The surface this binder covers is made mostly of β-strands, with a few loops at its margins. It offers a patch of aliphatic side chains, polar and charged residues beside it, and backbone groups free to form hydrogen bonds. It belongs to bL21, a protein of the large ribosomal subunit, here from Chloroflexota.

Target sequence: MKYAIIQSGGKQYRCEEGTTIEVDRLPVAAGAAHTFTDVLLVADEGNVKVGTPTVAGAQVTATALEEFKAPKVVAFRYKAKERQRKKRGHRQIYTRLKIEQIAE

The starting design is a helical minibinder of 94 residues: SNYLREEYEDAKENAKEMGFTPIETVVAYLYFIQTKLEEINFSAEFKKEAEAELEKLNARLQEAAKNKDMKAAEELLKEVEELMEKVIEEAEKQ

Structure prediction before any mutation:
């Protein structure tokens, strides 16, 4: 199994080819390609490359599928932080991406 | 000036929300520390010492990841958290 850990928008995500992830909003249109170059780890069938801090030359390509607003459960997780509760009316917007390829 | 501790708490919550393994958590935290050492204007001496410690931790992480050694990764996680606290405390002095 091949997967990568990427950095996007202050958060890290686990990516596998052919799967979808939901990241904090990116300025990409539905149907557009997006490339992540901040790849922190690539694992392939027990062979692991760990970045220092990124894996040089590694990329994760994805296709933006849609944007959506956070469900209440996700919003409650952010409510555990006192600062988010004080920023009244906050609704997190996410970009859903299909992971196309993890290239090294 | 004290936003770094809040950013660290956010990073911990992200790792928890994503269900990261200890290895993946260490990867995320080492990235965080390195970016903050570059972003924040630390003394050259502190930055050199912290970067040397980062290098040792990265080498141990590569070995733990290769061997799928979660016990070693949990030990690494504690040490990375200690380095994180050192960096935060140093930033708070500025």
């Amino acid at each position: 199994m091949k997967y990568a850990i990427i950095q996007s928008g202050g958060k890290q995500y686990r990516c596998e080819e052919g799967t979808t992830i939901e990241v904090d909003r990116l300025p990409v249109a539905a149907g557009a390609a997006h490339t992540f170059t901040d790849v922190l780890l690539v694992a392939d069938e027990g062979n692991v490359k760990v970045g220092t801090p990124t894996v040089a030359g590694a990329q994760v390509t994805a296709t933006a599928l849609e944007e959506f607003k956070a469900p209440k459960v996700v919003a409650f997780r952010y409510k555990a932080k006192e600062r988010q509760r004080k920023k009244r009316g906050h609704r997190q917007i996410y970009t859903r991406l299909k992971i196309e390829q993890i290239a090294e | 000036s004290n936003y770094l501790r809040e950013e660290y708490e956010d990073a911990k919550e992200n790792a928890k929300e994503m269900g990261f393994t200890p290895i993946e958590t260490v990867v995320a935290y080492l990235y965080f520390i390195q970016t903050k050492l570059e972003e924040i204007n630390f003394s050259a001496e502190f930055k050199k010492e912290a970067e040397a410690e980062l290098e040792k931790l990265n080498a141990r992480l590569q070995e733990a990841a290769k061997n799928k050694d979660m016990k070693a990764a949990e030990e690494l996680l504690k040490e990375v958290e200690e380095l994180m606290e050192k960096v935060i405390e140093e930033a708070e002095k500025q």

All the structures and binding outcomes that follow come from computation, and none has been measured.

In the starting model, the binder's first helix and the loop after it lie along target residues K11 to R14. Helix 2 reaches from target Y3 and I5 across to L40 and P53, and helix 3 meets target V48, V50 and T52. Each mutant is made from the current lead, the best design so far, and compared with it.

## Mutant 1: E to S at position 24, Y to H at position 31

The variant with E to S at position 24 and Y to H at position 31 shows greatly reduced predicted binding. Both sites are on helix 2. Binder E24 forms a salt bridge with target R14, hydrogen-bonds to Y3 and rests against Y3 and I5, while binder Y31 covers target Q7, L40 and P53.

With both shortened, the binder cannot be placed reliably on the target, so the new contacts are unknown. Either replacement, or both, could be responsible. The starting design remains the current lead.

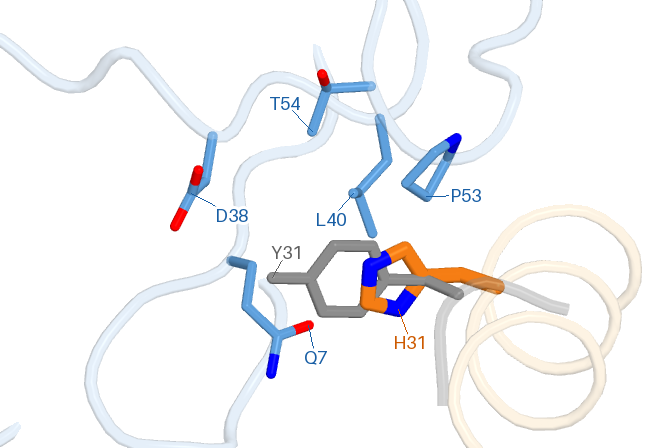
Y to H at binder position 31, with the old side chain in gray, the new one in orange, and target Q7, D38, L40, P53 and T54 in blue. Throughout, dashed lines are the polar contacts of just the one model drawn; the text follows the consensus of the predictions, so the two can differ.

## Mutant 2: V to T at position 27

The sequence containing V to T at position 27 is predicted to bind about as tightly as the current lead. On helix 2, V27 touches target L40, and threonine touches both L40 and L41. The two side chains share a branched shape, which probably preserves the fit when a methyl becomes a hydroxyl. Valine stays.

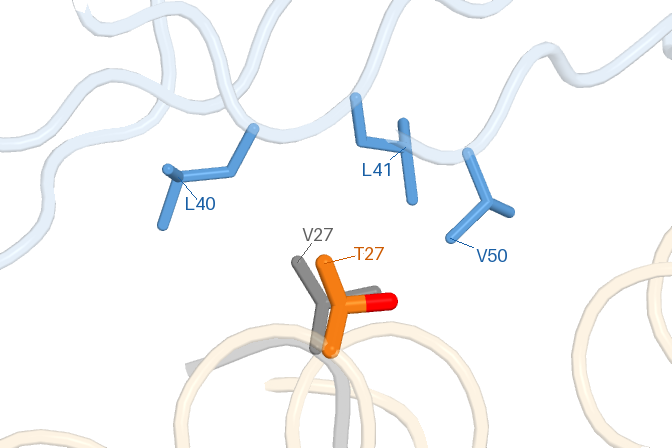
V to T at binder position 27, beside target L40, L41 and V50.

## Mutant 3: M to Q at position 18

Modelling M to Q at position 18 suggests better binding. This helix 1 methionine lies against target Y13. Glutamine keeps that contact and adds a hydrogen bond to the backbone of target R14. It has a similar reach but ends in an amide, a plausible advantage beside an exposed strand.

On helix 3, binder Q62 gains a hydrogen bond to the backbone of target V50, while binder A65 loses touch with target V48. This mutant becomes the current lead.

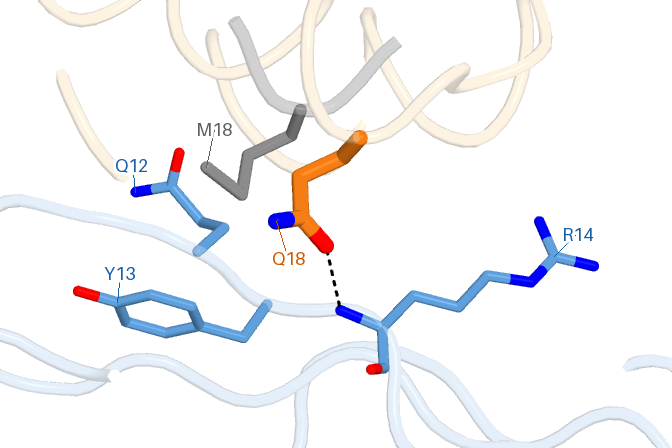
M to Q at binder position 18, with target Q12, Y13 and R14.

## Mutant 4: Y to E at position 31

With Y to E at position 31, predicted binding goes down. Glutamate still touches target Q7 and L40, and even hydrogen-bonds to Q7, but it lacks the tyrosine's contact with target P53. Binder Q34 loses P53 too.

Contacts gained between binder F20 and target Y13, and between binder A65 and target V48, do not make up the difference. A broad ring probably suits the leucine and proline here better than a charged group does. Y31 stays.

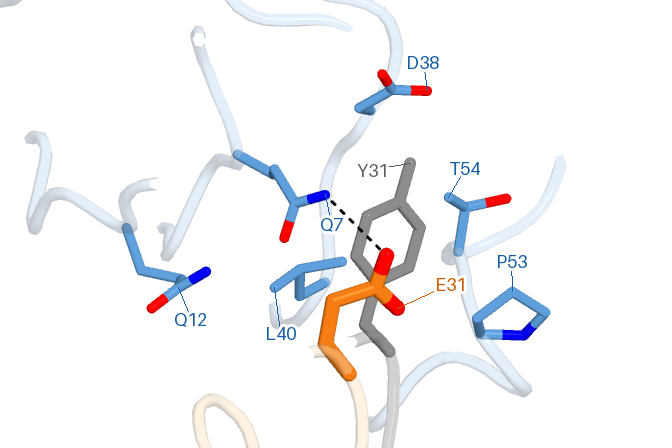
Y to E at binder position 31, among target residues including Q7, L40 and P53.

## Mutant 5: L to F at position 61

The variant with L to F at position 61 shows reduced binding in the model. Both side chains reach from helix 3 to target V50, so the contacts alone do not explain the drop. The larger, stiffer ring may simply fit less comfortably. The current lead keeps L61.

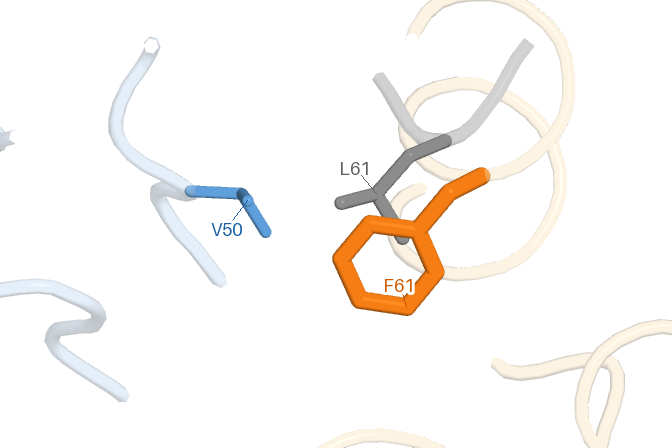
L to F at binder position 61, next to target V50.

## Mutant 6: Q to L at position 18

The sequence containing Q to L at position 18 is expected to bind more loosely. Leucine hydrogen-bonds to target R14 through its own backbone, but its side chain has no amide to offer the strand, and the contact with target Y13 disappears. Either loss could account for the result, and Q18 stays.

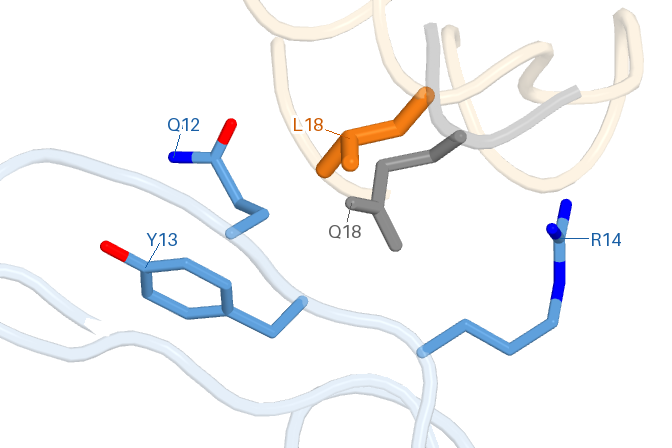
Q to L at binder position 18, with target Q12, Y13 and R14.

## Mutant 7: Q to G at position 18

Modelling Q to G at position 18 suggests poorer binding. Glycine only grazes target R14, giving up both the glutamine's hydrogen bond and its contact with target Y13. It also tends to loosen helices, which may add to the cost. The current lead is unchanged.

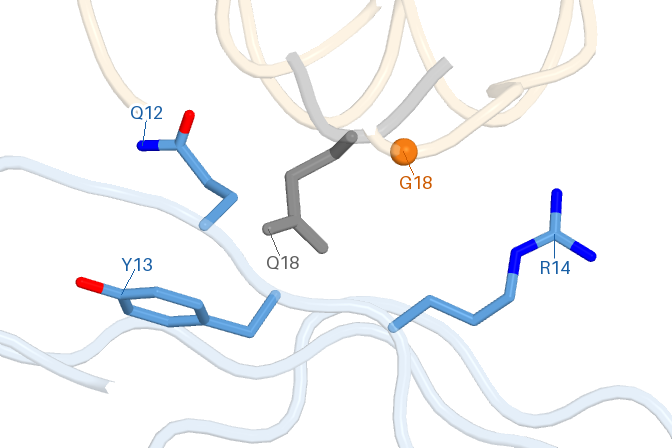
Q to G at binder position 18, alongside target Q12, Y13 and R14.

## Mutant 8: A to K at position 28

With A to K at position 28, predicted binding falls sharply. The helix 2 alanine sits against target Q12, and lysine forms a hydrogen bond with that residue. Nearby, binder N14 loses its hydrogen bond to the Q12 backbone, and binder Q18 picks one up.

The reshuffling hints that a long, charged side chain crowds this spot, at a cost that its hydrogen bond cannot repay. The replacement is dropped.

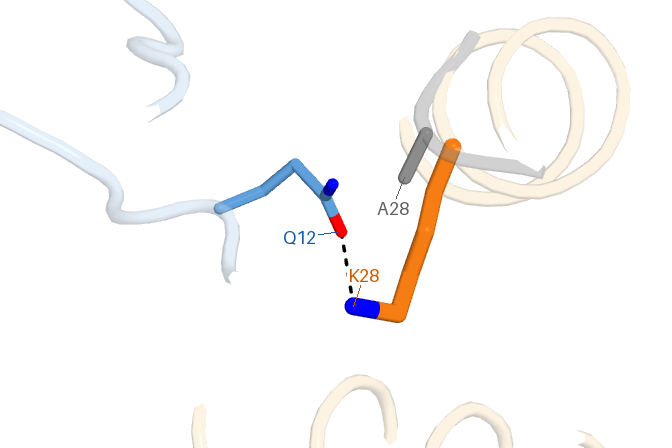
A to K at binder position 28, next to target Q12.

## Mutant 9: A to V at position 28

The variant with A to V at position 28 shows improved predicted binding. Valine leans on target Q12 just as alanine does, so no new partner explains the gain. Its extra methyl groups may fill the space more snugly, without the length or charge of lysine. The current lead now carries Q18 and V28.

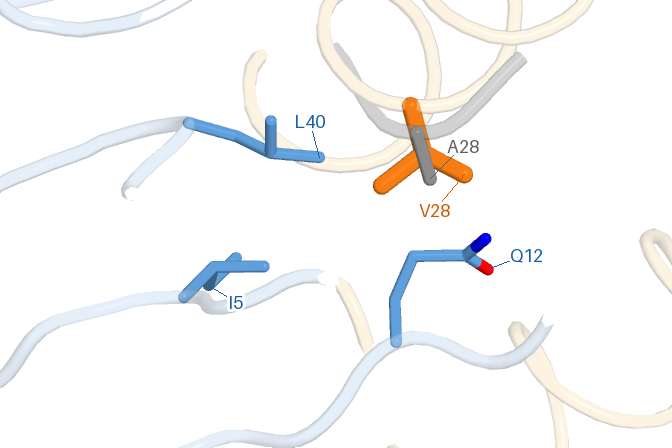
A to V at binder position 28, with target I5, Q12 and L40.

## Mutant 10: K to Y at position 68

The sequence containing K to Y at position 68 is predicted to bind with roughly unchanged tightness. From a binder loop, K68 only brushes target G46 and N47. Tyrosine hydrogen-bonds to the backbone of both and lies against target G46 and V48.

These added contacts bring no clear benefit, perhaps because water serves this edge of the site about as well. K68 stays.

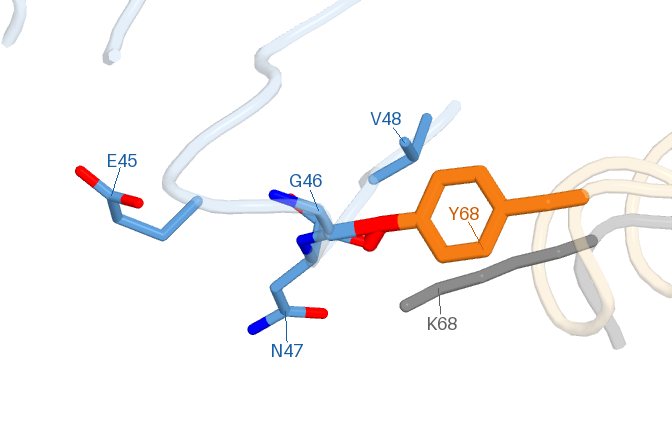
K to Y at binder position 68, near target E45, G46, N47 and V48.

## Mutant 11: V to N at position 28

Modelling V to N at position 28 suggests poorer binding. Asparagine, like valine, touches target Q12, so the difference may lie in polarity: tucking an amide into an interface means stripping away its water. A preference for a compact, nonpolar side chain would fit the alanine and lysine results too. V28 is retained.

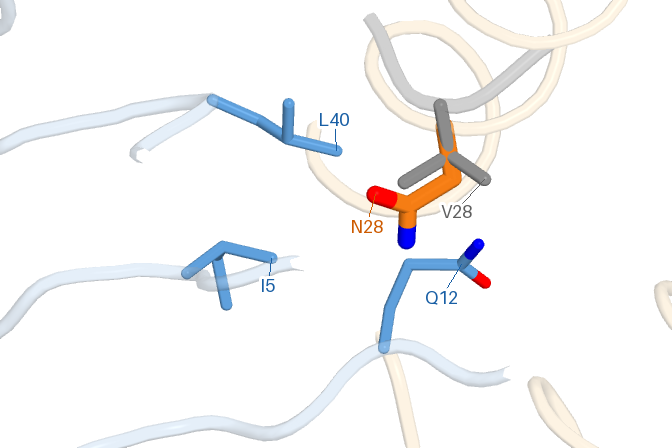
V to N at binder position 28, with target I5, Q12 and L40.

## Mutant 12: F to W at position 20, E to L at position 24

With F to W at position 20 and E to L at position 24, computed binding drops steeply. In the current lead, F20 reaches from the loop after helix 1 to target I5 and Q12, and E24 engages target Y3, I5 and R14.

The mutant yields no trustworthy arrangement of the complex. Leucine cannot supply the glutamate's salt bridge or hydrogen bond, and tryptophan may be too bulky, but their effects cannot be separated here. Neither is kept.

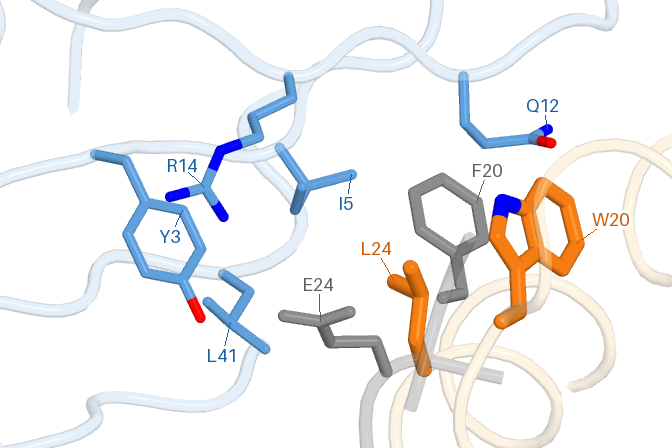
F to W at binder position 20 and E to L at position 24, with target Y3, I5, Q12, R14 and L41.

## Mutant 13: Q to L at position 18, Y to F at position 31

The variant with Q to L at position 18 and Y to F at position 31 shows much weaker predicted binding. L18 again trades the glutamine's contacts for a hydrogen bond from its own backbone to target R14. F31 keeps the tyrosine's contacts with target Q7, L40 and P53.

Leucine alone does less harm in an earlier lead, so the tyrosine hydroxyl may matter. The contacts do not show how, and phenylalanine is not tested by itself. Both replacements are discarded.

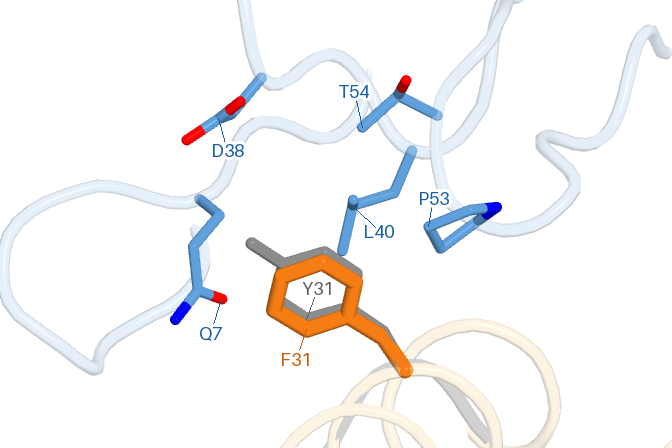
Y to F at binder position 31, with target Q7, D38, L40, P53 and T54.

## Mutant 14: G to S at position 19, F to W at position 20

The sequence containing G to S at position 19 and F to W at position 20 is predicted to bind far more loosely. The G19 backbone hydrogen-bonds to target R14, whereas serine makes no lasting contact. Tryptophan keeps the phenylalanine's contact with target Q12 but loses I5.

Hydrogen bonds from binder N14 to target Q12 and from binder Q18 to the target R14 backbone also vanish, although binder N58 gains contact with target T52. Either replacement could reshape the loop and unsettle helix 1. G19 and F20 stay.

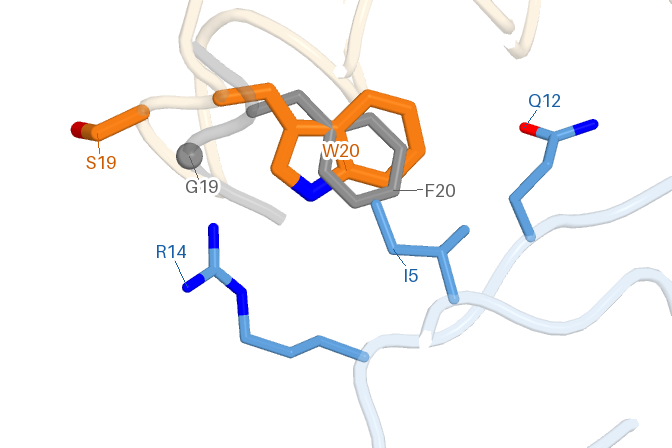
G to S at binder position 19 and F to W at position 20, beside target I5, Q12 and R14.

## Mutant 15: Y to G at position 31

Modelling Y to G at position 31 suggests far poorer binding. Without the ring, this position has no stable hold on target Q7, L40 or P53. Binder G19 also loses its backbone hydrogen bond to target R14, while binder N58 comes into contact with target T52. Glycine probably leaves a gap in the interface and may destabilize helix 2 as well. Y31 remains.

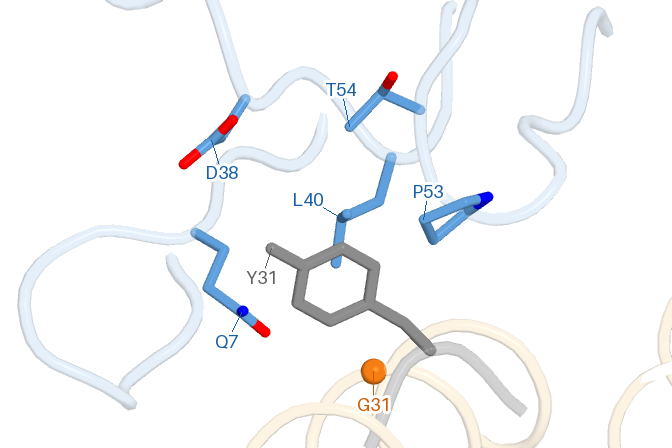
Y to G at binder position 31, among target Q7, D38, L40, P53 and T54.

## Mutant 16: A to Q at position 11

With A to Q at position 11, predicted binding goes up. The alanine on helix 1 has no consistent contact with the target. Glutamine reaches across to hydrogen-bond with the backbone of target G10 and with target Q12. As at position 18, a long, neutral amide seems well matched to this polar stretch. Q11 joins Q18 and V28 in the current lead.

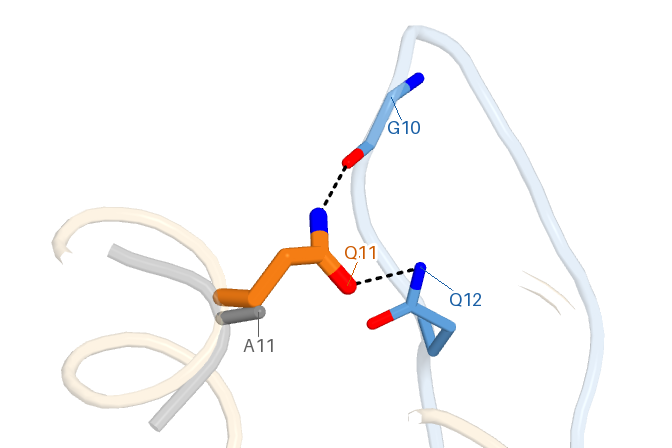
A to Q at binder position 11, with target G10 and Q12.

## Mutant 17: N to P at position 41

The variant with N to P at position 41 shows essentially unchanged binding in the model. Neither residue makes a persistent contact with the target from this binder loop, which appears to tolerate the stiffer proline backbone. N41 stays.

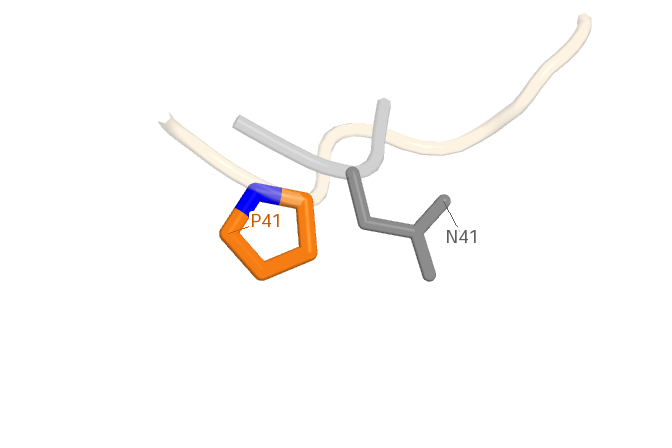
N to P at binder position 41, with no target residue near enough to be drawn.

## Mutant 18: I to L at position 23, N to Y at position 58

The sequence containing I to L at position 23 and N to Y at position 58 is predicted to bind more tightly. On helix 2, I23 has no regular partner on the target, and leucine just skims target V48. On helix 3, N58 only grazes target G51 and T52, whereas tyrosine settles against T52. Binder Q62 exchanges its hydrogen bond to the backbone of target V50 for close packing with that residue.

The ring makes the more visible change, but neither replacement is tested alone, so the gain belongs to the pair. Both are carried forward.

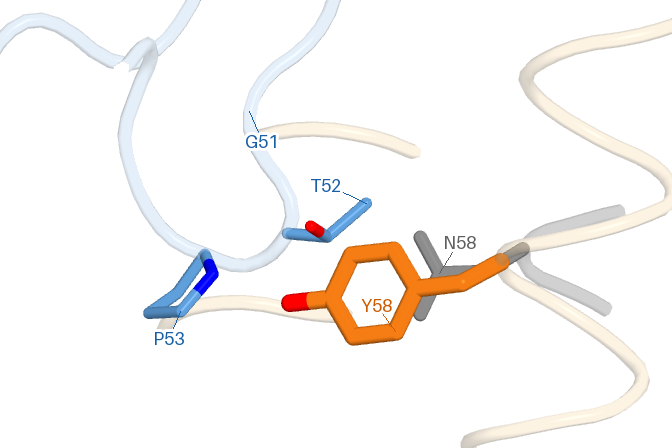
N to Y at binder position 58, beside target G51, T52 and P53.

## What this target wants from a binder

The best design overall combines A to Q at position 11, M to Q at position 18, I to L at position 23, A to V at position 28 and N to Y at position 58. Its predicted binding is far better than that of the start, and its interface is modelled with confidence.

Final sequence: SNYLREEYEDQKENAKEQGFTPLETVVVYLYFIQTKLEEINFSAEFKKEAEAELEKLYARLQEAAKNKDMKAAEELLKEVEELMEKVIEEAEKQ

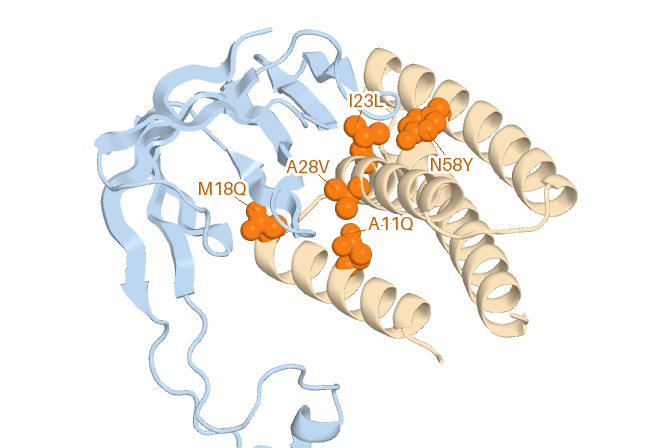
The whole final complex, with the target in pale blue, the binder in pale orange and the side chains that differ from the start as orange spheres.

Along target G10 to R14, the predictions favor neutral amides that can reach the backbone: glutamines at binder positions 11 and 18, with N14 between them. Methionine, leucine and glycine all do less well at position 18.

On helix 2, they favor a compact, nonpolar valine at position 28 against target Q12, and tyrosine at position 31 over target Q7, L40 and P53. They also support keeping binder G19 and F20 in the loop, and E24 opposite target Y3 and R14, although the evidence for these comes only from double mutants. On helix 3, the preference is for leucine at position 61 against target V50, and for Y58 against target T52 in combination with binder L23.

The predictions argue against lysine or asparagine at position 28, losing the ring at position 31, and phenylalanine at position 61. A new hydrogen bond is not enough by itself, as positions 28, 31 and 68 show. The favored side chains appear to be those whose size and polarity also match the surface they meet.